Side-chain substitutions in a minibinder against a Lipomycetaceae oxidoreductase

The target is an NADP-dependent oxidoreductase domain-containing protein from Lipomycetaceae: MPVDLILGTNNVGPHGKIKTTADLSAILDLYHSLGNKYLDTAYLYPAGYPGESETFLGDLEVTQDGKFVLDTKVRSFEDGAHAADQIYKSVDEQLKRLKVDKVRTLYLHAPDRTVSFEESHKAMNDLYKQGKFERFGISNYQPDEILGFVERAKKYGWVAPCAYEGLYNIFSRRAETELLPIFRKHNIDFYAYSPLASGFFSNIKRNEPPPAGGHFDPTTFNGQFNQGWFFKDALFTAVEELKTVGEKYGISNNAIALRWLRHHSQLSNGDAILVGYSNLGQLKQNLEHLDQGPLPEEIVEVIDKIWDAIEADAPKAAL

The starting design is a 63-residue minibinder: SKVERVLAKIRRVAEVLGGSEETLEQPIRNFMKKPRPGETTFQTLQRMIVFFVAFREGAEDKE

Predicted complex (target, then binder):
């Protein structure tokens, strides 16, 4: 059974890549036309311009008649953001922007370690009891912190976490050993973000300048950062090995990455892939790749060999 | 101070993402040279943290 899809919206807003509600509407129409309905957003999207993504989704009334289902995330990444009063303020603002009374999944987007997790968990439980969301999610938490939420839920009868968003792709597989055993034991769904590793699998070559305006353009902050993470000899070799085996079968690196995640990874029933895009054409291509089924066994073997070679260089599974 | 704590958080996040302080020092400096109109140093640092998260989530962003 194929792993479900959730549409990311972290590029949505006047300062994102999807700059108008008309552009967003075209994205949503394509996504819905293929039978999909789950949308993922957050207080902070797009990065640096909080509220723009949620406002666009609200302006389009995306949940009308049950057409789409919204997941969102509370304001995070600032010291004190997860204090109870700040969580209540965040959710009040977000529900107004989204023009809904309730969302499906509400996440703590990342740990705020300046506030006790007990205080933050209690605030989420209060909102759950008020009917503001159906499912408690967390993202970017360490294994012991995840277990802490599970334990407090049992101890106090509070809402248990049932969804986790985390980094998982062919070059970043630490979640398989560090996180998934916890999720399977405690019935937490795993939603994989960054399935295409910010585009590193395509258009980047060891000895050529990266495309201007792209994710690796060194004149931008993200481009400089992506180069620091990805521009390692082992990762360039891995991309080249993928291309070589993929060409034998006429399968591109992006198709390999998406099809592996959907059919050959450790994602299972109830889990999902967060689908990203920079434009309508790219979304169409990514959705077509995701619909193409399992990879040839030789490609899967190469992916596993690559992971053995790059594991030491891979990012940590959590923050 | 608040600024010093945010800088420490930025360095820790960068290290978790597989970078080092040496490889990320120049990107951090370049970001800090481009505050938004009226943005304090502290606000610029807080915005940088959000950009690190967007990177990890695979978002395409503008500075």
């Amino acid at each position: 059974m194929p792993v479900d899809l959730i549409l990311g919206t972290n590029n949505v807003g006047p300062h994102g890549k999807i700059k108008t509600t008309a552009d967003l509407s075209a994205i949503l129409d394509l996504y819905h036309s293929l039978g999909n309905k789950y949308l993922d957003t957050a207080y902070l999207y797009p990065a640096g311009y909080p509220g723009e993504s949620e406002t666009f989704l609200g302006d389009l009334e995306v949940t009308q008649d049950g057409k789409f289902v919204l997941d969102t995330k509370v304001r995070s990444f600032e010291d004190g953001a997860h204090a109870a009063d700040q969580i209540y303020k965040s959710v009040d603002e977000q529900l107004k922007r989204l023009k809904v009374d309730k969302v499906r999944t509400l996440y703590l987007h990342a740990p705020d370690r300046t506030v006790s997790f007990e205080e933050s968990h209690k605030a989420m439980n209060d909102l759950y009891k008020q009917g503001k969301f159906e499912r408690f999610g967390i993202s970017n938490y360490q294994p012991d912190e995840i277990l802490g939420f599970v334990e407090r839920a049992k101890k106090y009868g509070w809402v248990a976490p049932c969804a986790y968003e985390g980094l998982y792709n062919i070059f970043s597989r630490r979640a398989e050993t560090e996180l998934l055993p916890i999720f399977r034991k405690h019935n937490i769904d795993f939603y994989a973000y960054s399935p295409l590793a910010s585009g590193f699998f395509s258009n980047i070559k060891r000895n050529e300048p990266p495309p201007a305006g792209g994710h690796f353009d060194p004149t931008t902050f993200n481009g400089q950062f992506n180069q620091g993470w990805f521009f390692k000899d082992a990762l360039f070799t891995a991309v080249e090995e993928l291309k070589t085996v993929g060409e034998k079968y006429g399968i591109s690196n992006n198709a390999i990455a998406l099809r592996w995640l959907r059919h050959h990874s450790q994602l299972s029933n109830g889990d999902a892939i967060l689908v990203g895009y920079s434009n309508l054409g790219q979304l169409k291509q990514n959705l077509e790749h995701l619909d193409q089924g399992p990879l040839p066994e030789e490609i899967v073997e190469v992916i596993d060999k690559i992971w053995d070679a790059i594991e030491a260089d891979a990012p940590k599974a959590a923050l | 101070s608040k600024v010093e704590r945010v800088l420490a958080k930025i360095r820790r996040v960068a290290e978790v993402l597989g970078g080092s302080e040496e490889t990320l020092e120049q990107p951090i400096r370049n970001f800090m040279k481009k505050p938004r109109p009226g943005e304090t140093t502290f606000q610029t640092l807080q915005r940088m943290i959000v950009f690190f998260v967007a990177f990890r989530e695979g978002a395409e962003d503008k500075e």

The target site consists mostly of loops, with a helical stretch carrying Phe221, Phe225 and Trp229 and a more polar region around Tyr45, His109 and Tyr193. All three binder helices touch the target. Every structure and binding effect here is a computational prediction, with no experimental measurement behind it.

Each variant is compared with the parent sequence, meaning the best design so far. Substitutions are always in the binder.

Variant 1. Problem: Is this binder improved by methionine in place of Phe52? Solution: It appears so; predicted binding improves. Phe52, in helix 3, rests against target Phe225, while methionine reaches both Phe225 and Phe221. A flexible nonpolar chain may fit these two rings better than another rigid ring does. Hydrogen bonds also appear elsewhere, to target Phe77 and Lys232. Met52 is carried forward.

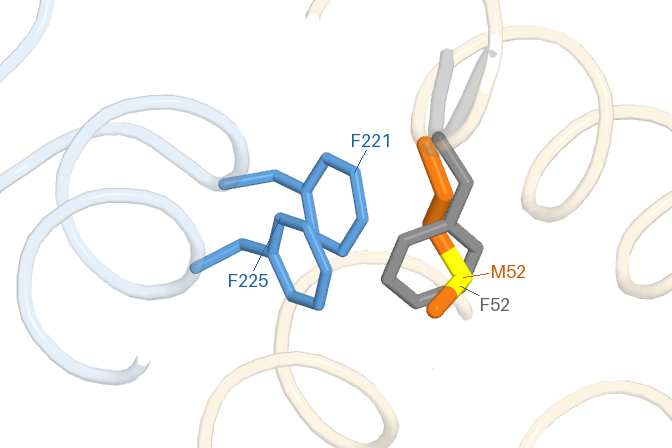
Methionine (orange) in place of Phe52 (gray), with target Phe221 and Phe225 in blue. Here and below, any dashes link polar atoms that lie close in one sampled model; some don't hold up in repeat predictions, and the text doesn't count them.

Variant 2. Problem: Would arginine in place of Val53 be a step backward? Solution: Yes, predicted binding worsens sharply. Val53, in helix 3, sits against target Phe77 and Leu319. The arginine variant cannot be placed reliably, so its contacts are unknown, but a long, charged chain probably suits this nonpolar spot poorly. Val53 stays.

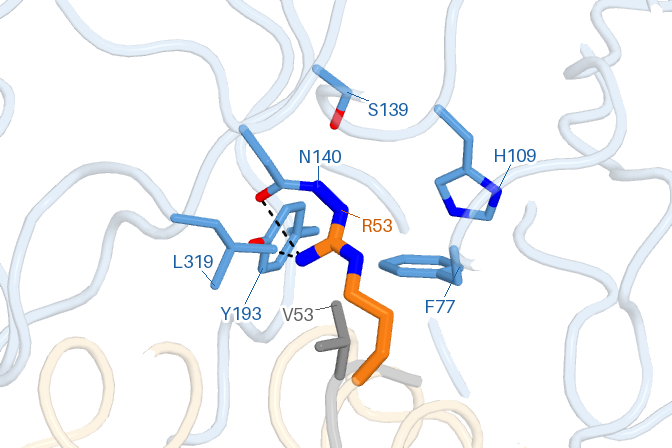
Arginine in place of Val53, with target Phe77, His109, Tyr193 and Leu319.

Variant 3. Problem: What does arginine in place of Leu17 do to the interaction? Solution: Nothing notable; the modelled interaction holds. Leu17, in helix 1, touches target Phe225. Arginine instead lies against target Tyr193 and Trp229 and hydrogen-bonds to Asn140 and Tyr193. Meanwhile, binder Arg56 loses its hold on target Leu167 and Tyr193, so gains and losses may cancel. The parent sequence is unchanged.

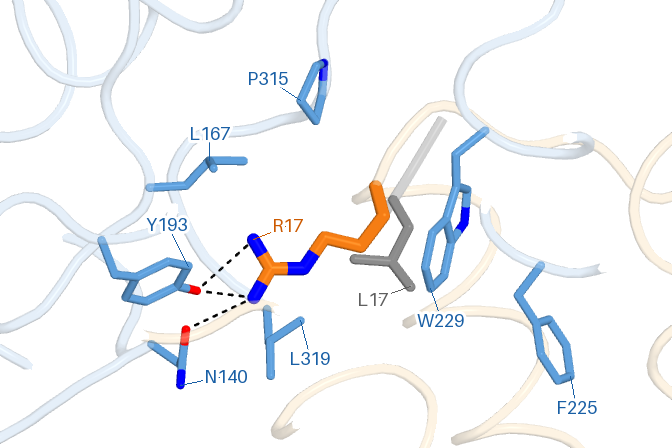
Arginine in place of Leu17, with target Asn140, Tyr193, Phe225 and Trp229.

Variant 4. Problem: Should tyrosine in place of Leu17, with aspartate in place of Arg56, be considered a gain-of-binding variant? Solution: No, it is predicted to lose a great deal of binding. In helix 3, Arg56 contacts target Leu167 and hydrogen-bonds to Tyr193 and the backbone of Lys316 and Ala317. Short, negative aspartate is unlikely to do the same, and tyrosine adds bulk where Leu17 meets target Phe225. With two substitutions and no trustworthy structure, neither can be blamed alone. Both are dropped.

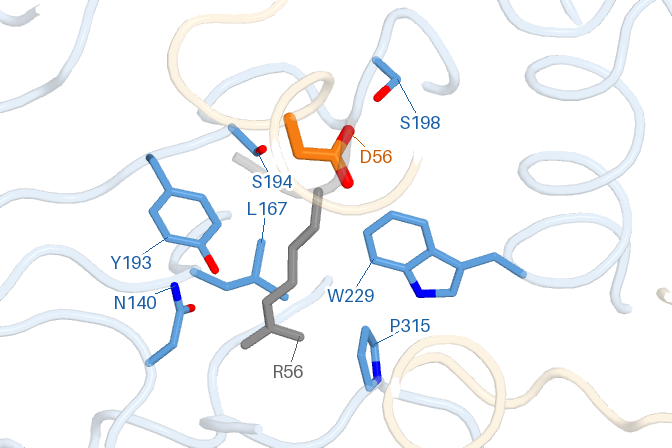
Aspartate in place of Arg56, with target Leu167, Tyr193, Ser194 and Trp229.

Variant 5. Problem: Histidine in place of Gly19 would impair recognition of the target. True? Solution: Not true; predicted recognition stays steady. Gly19, in the loop after helix 1, only grazes target Gly228. Histidine contacts target Phe225 and Gly228 and hydrogen-bonds to the Phe225 backbone. However, binder Leu24 loses target Phe225 and binder Met52 loses target Phe221, which may offset the gain. Histidine is not adopted.

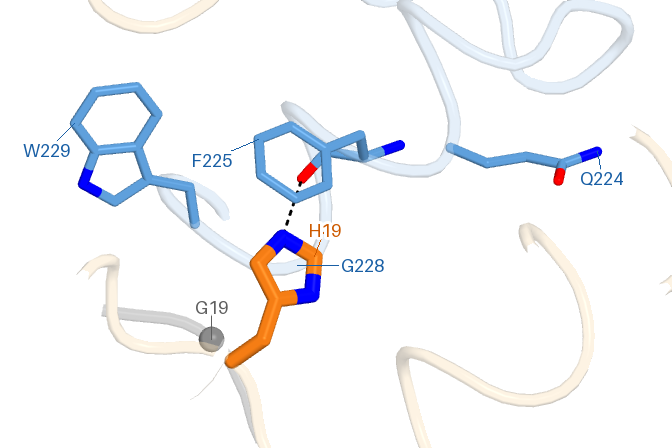
Histidine in place of Gly19, with target Phe225 and Gly228.

Variant 6. Problem: If the binder carried methionine in place of Leu17, would binding get stronger? Solution: Yes, it is expected to strengthen. Methionine keeps leucine's contact with target Phe225 and its backbone hydrogen bond to Trp229, and now also nestles against that tryptophan. The longer, unbranched chain seems to suit this aromatic patch, although binder Phe51 loses touch with target Phe221. Met17 joins the parent sequence.

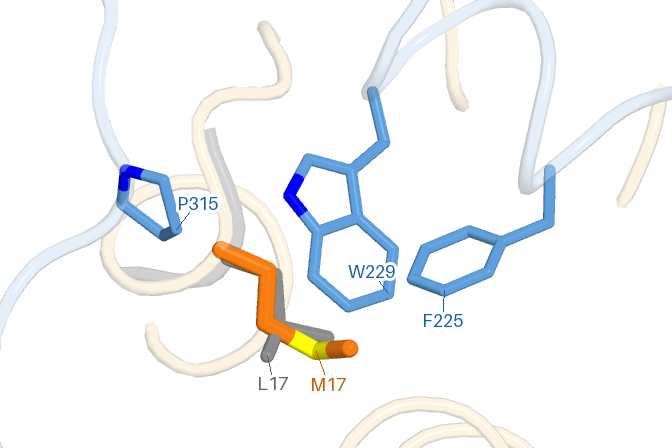
Methionine in place of Leu17, with target Phe225, Trp229 and Pro315.

Variant 7. Problem: Is the binder improved by methionine in place of Arg56? Solution: It appears not; computed binding worsens. Methionine touches target Tyr193 and Leu319, but the hydrogen bonds to target Tyr193, Ser194, Lys316 and Ala317 disappear. Nonpolar contact apparently cannot replace that polar network. Arg56 stays.

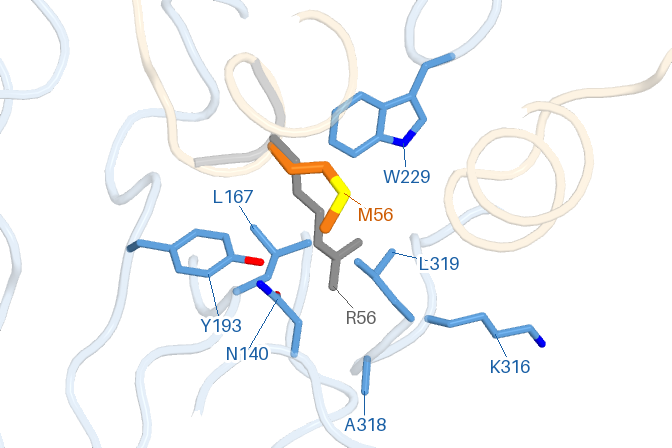
Methionine in place of Arg56, with target Leu167, Tyr193, Lys316 and Leu319.

Variant 8. Problem: Would tyrosine in place of Phe51, with aspartate in place of Glu57, be a step backward? Solution: Yes, predicted binding is much worse. Both sit in helix 3. Tyrosine keeps the contacts with target Ala47 and Gly48 and adds Phe221. Aspartate still hydrogen-bonds to target Tyr45 and His109 but no longer touches Tyr193, and binder Arg5 loses its salt bridge to target Asp79. These changes do not clearly explain so large a loss. Neither substitution is kept.

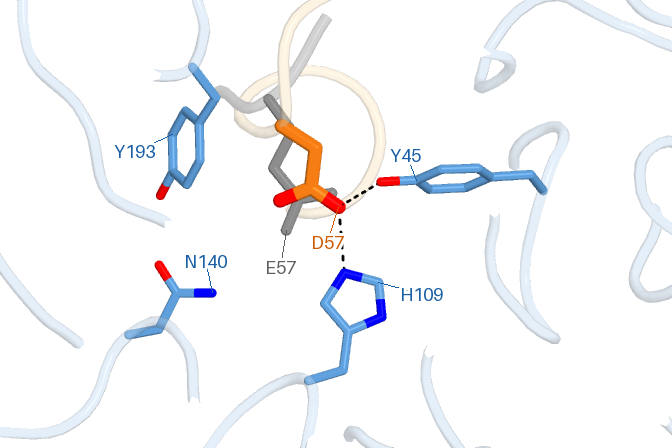
Aspartate in place of Glu57, with target Tyr45, His109 and Tyr193.

Variant 9. Problem: What do methionine in place of Pro27 and asparagine in place of Lys62 do to the interaction? Solution: They are predicted to tighten it. In helix 2, Met27 keeps proline's contacts with target Phe221 and Gln224 and adds Phe225. In the binder's tail, Lys62 hardly reaches the target, whereas asparagine meets target His15 and Tyr49 and hydrogen-bonds to the Ala47 backbone. Either the nonpolar contact or the anchored tail could account for the gain. Both are carried forward.

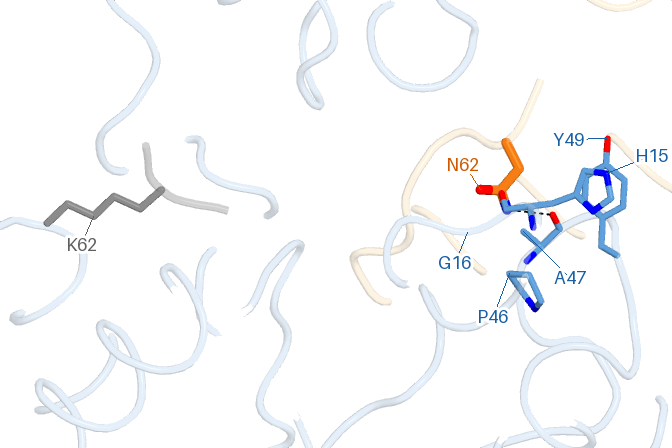
Asparagine in place of Lys62, with the old binder overlaid on the new pose beside target His15, Ala47 and Tyr49.

Variant 10. Problem: Does isoleucine in place of Gly19 count as a gain-of-binding variant? Solution: Yes, the predicted gain is large. Where glycine only brushes target Gly228, isoleucine covers both Gly228 and Phe225. Binder Gln46 also gains a hydrogen bond to the backbone of target Phe77. Histidine reaches the same patch without benefit in an earlier parent sequence, suggesting that nonpolar character and shape matter more than bulk alone. Ile19 is kept.

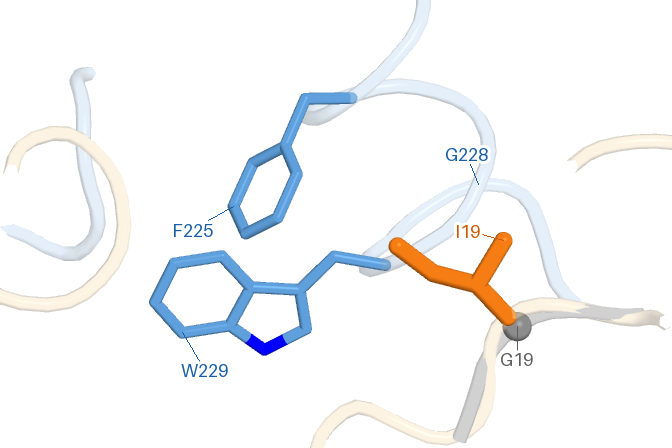
Isoleucine in place of Gly19, with target Phe225, Gly228 and Trp229.

Variant 11. Problem: Histidine in place of Gln46, with aspartate in place of Asn62, would impair recognition. True? Solution: Not true; modelled recognition is about the same. In helix 3, histidine lies against target Phe77 and Glu78 but lacks glutamine's hydrogen bond to the Phe77 backbone. Aspartate exchanges asparagine's contacts, including a hydrogen bond to target His15, for a salt bridge with target Lys17. The trades appear to balance, and the parent sequence stands.

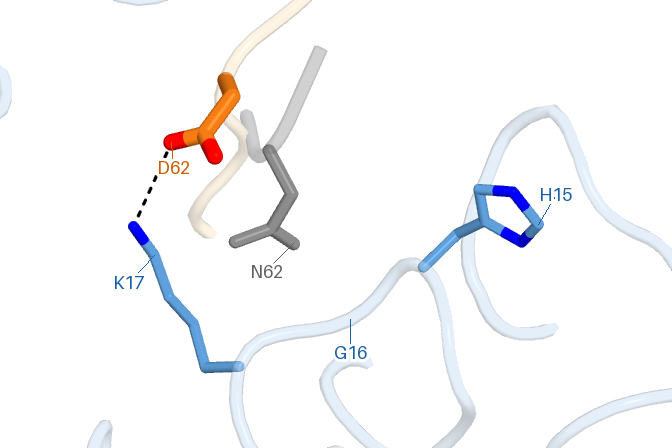
Aspartate in place of Asn62, with target His15, Gly16 and Lys17.

Variant 12. Problem: With glutamate in place of Ile19 and aspartate in place of Glu57, would binding get stronger? Solution: No, it is expected to weaken greatly. Glu19 keeps isoleucine's contacts and hydrogen-bonds to the backbone of target Trp229, but brings a charge to a nonpolar patch. Asp57 retains the hydrogen bonds to target Tyr45 and His109 with a shorter chain. The binder shifts, and its Met17 loses target Trp229 and Pro315. Either substitution could be responsible, and both are dropped.

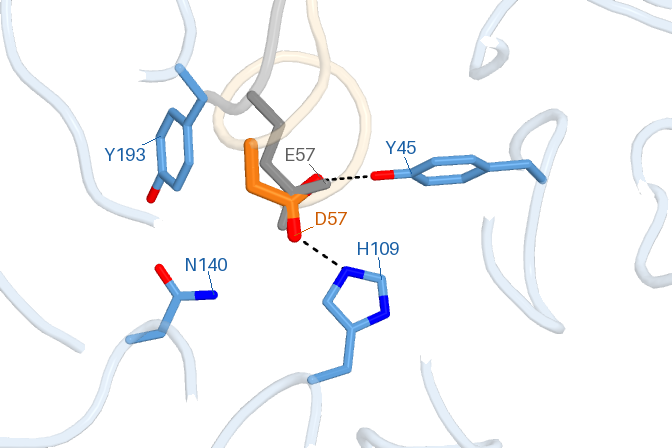
Aspartate in place of Glu57, with target Tyr45, His109, Asn140 and Tyr193.

Variant 13. Problem: Is the binder improved by tyrosine in place of Val50? Solution: It appears not; predicted binding hardly changes. Val50, in helix 3, touches target Ala47 and Phe77. Tyrosine keeps Phe77, trades Ala47 for target Leu44 and Glu78, and hydrogen-bonds to the latter. There seems to be room for a ring here, but no reward. Val50 stays.

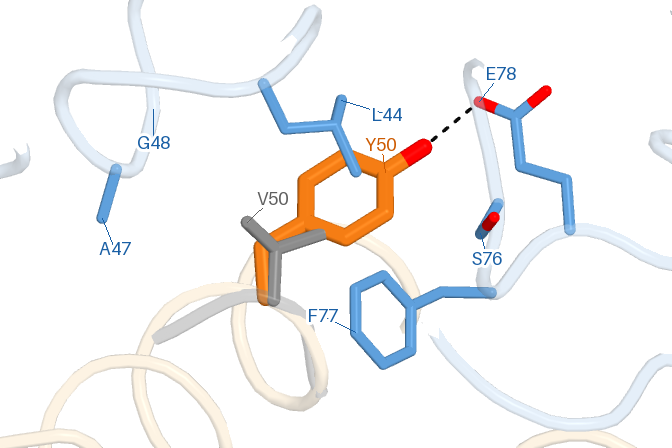
Tyrosine in place of Val50, with target Leu44, Ala47, Phe77 and Glu78.

Variant 14. Problem: Would leucine in place of Phe55, with valine in place of Asp61, be a step backward? Solution: No, it is a predicted step forward. In helix 3, leucine meets target Phe221, Asn222 and Phe225, just as phenylalanine does. In the tail, valine keeps only the backbone hydrogen bond among aspartate's contacts with target Asn222. Binder Glu57 switches a hydrogen bond from target Tyr45 to Asn140, and binder Glu63 gains one to the backbone of target Phe221. The contacts offer no clear cause for the gain. Both substitutions are kept.

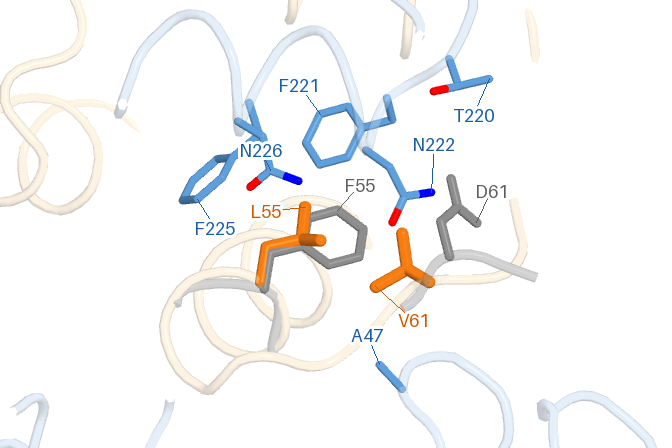
Leucine in place of Phe55 and valine in place of Asp61, with target Phe221, Asn222 and Phe225.

Variant 14 is the best design overall, with far better predicted binding than the start: SKVERVLAKIRRVAEVMGISEETLEQMIRNFMKKPRPGETTFQTLQRMIVFMVALREGAEVNE

It carries Met17, Ile19, Met27, Met52, Leu55, Val61 and Asn62, and its interface is modelled with confidence.

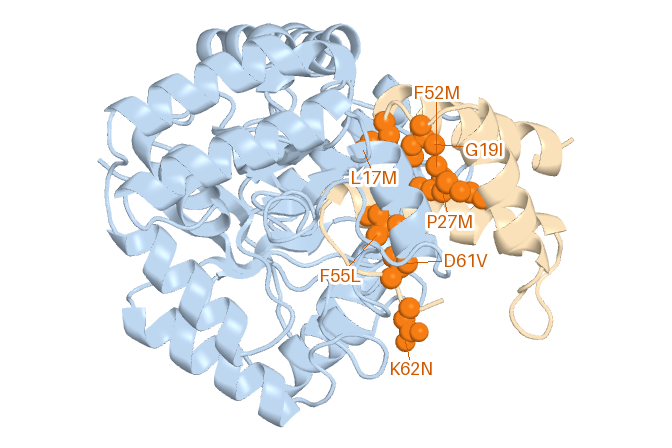
The final complex, with the target pale blue, the binder pale orange and side chains that differ from the start as orange spheres.

The predictions favor nonpolar, nonaromatic side chains against the target's Phe221, Phe225 and Trp229 surface. Binder Ile19, Met17 and Met52 each help individually, while Met27 and Leu55 are supported only alongside the tail substitutions Asn62 and Val61, respectively.

Around target Tyr193 and His109, the predictions favor long, charged hydrogen-bonding residues, binder Arg56 and Glu57, with the small, nonpolar Val53 against target Phe77 and Leu319. They disfavor arginine at binder position 53 and methionine at 56. Aspartate at 56 or 57, glutamate at 19 and tyrosine at 17 or 51 also warrant caution, though each appears only in paired substitutions. Extra contacts alone do not ensure better predicted binding, especially when other binder residues lose theirs.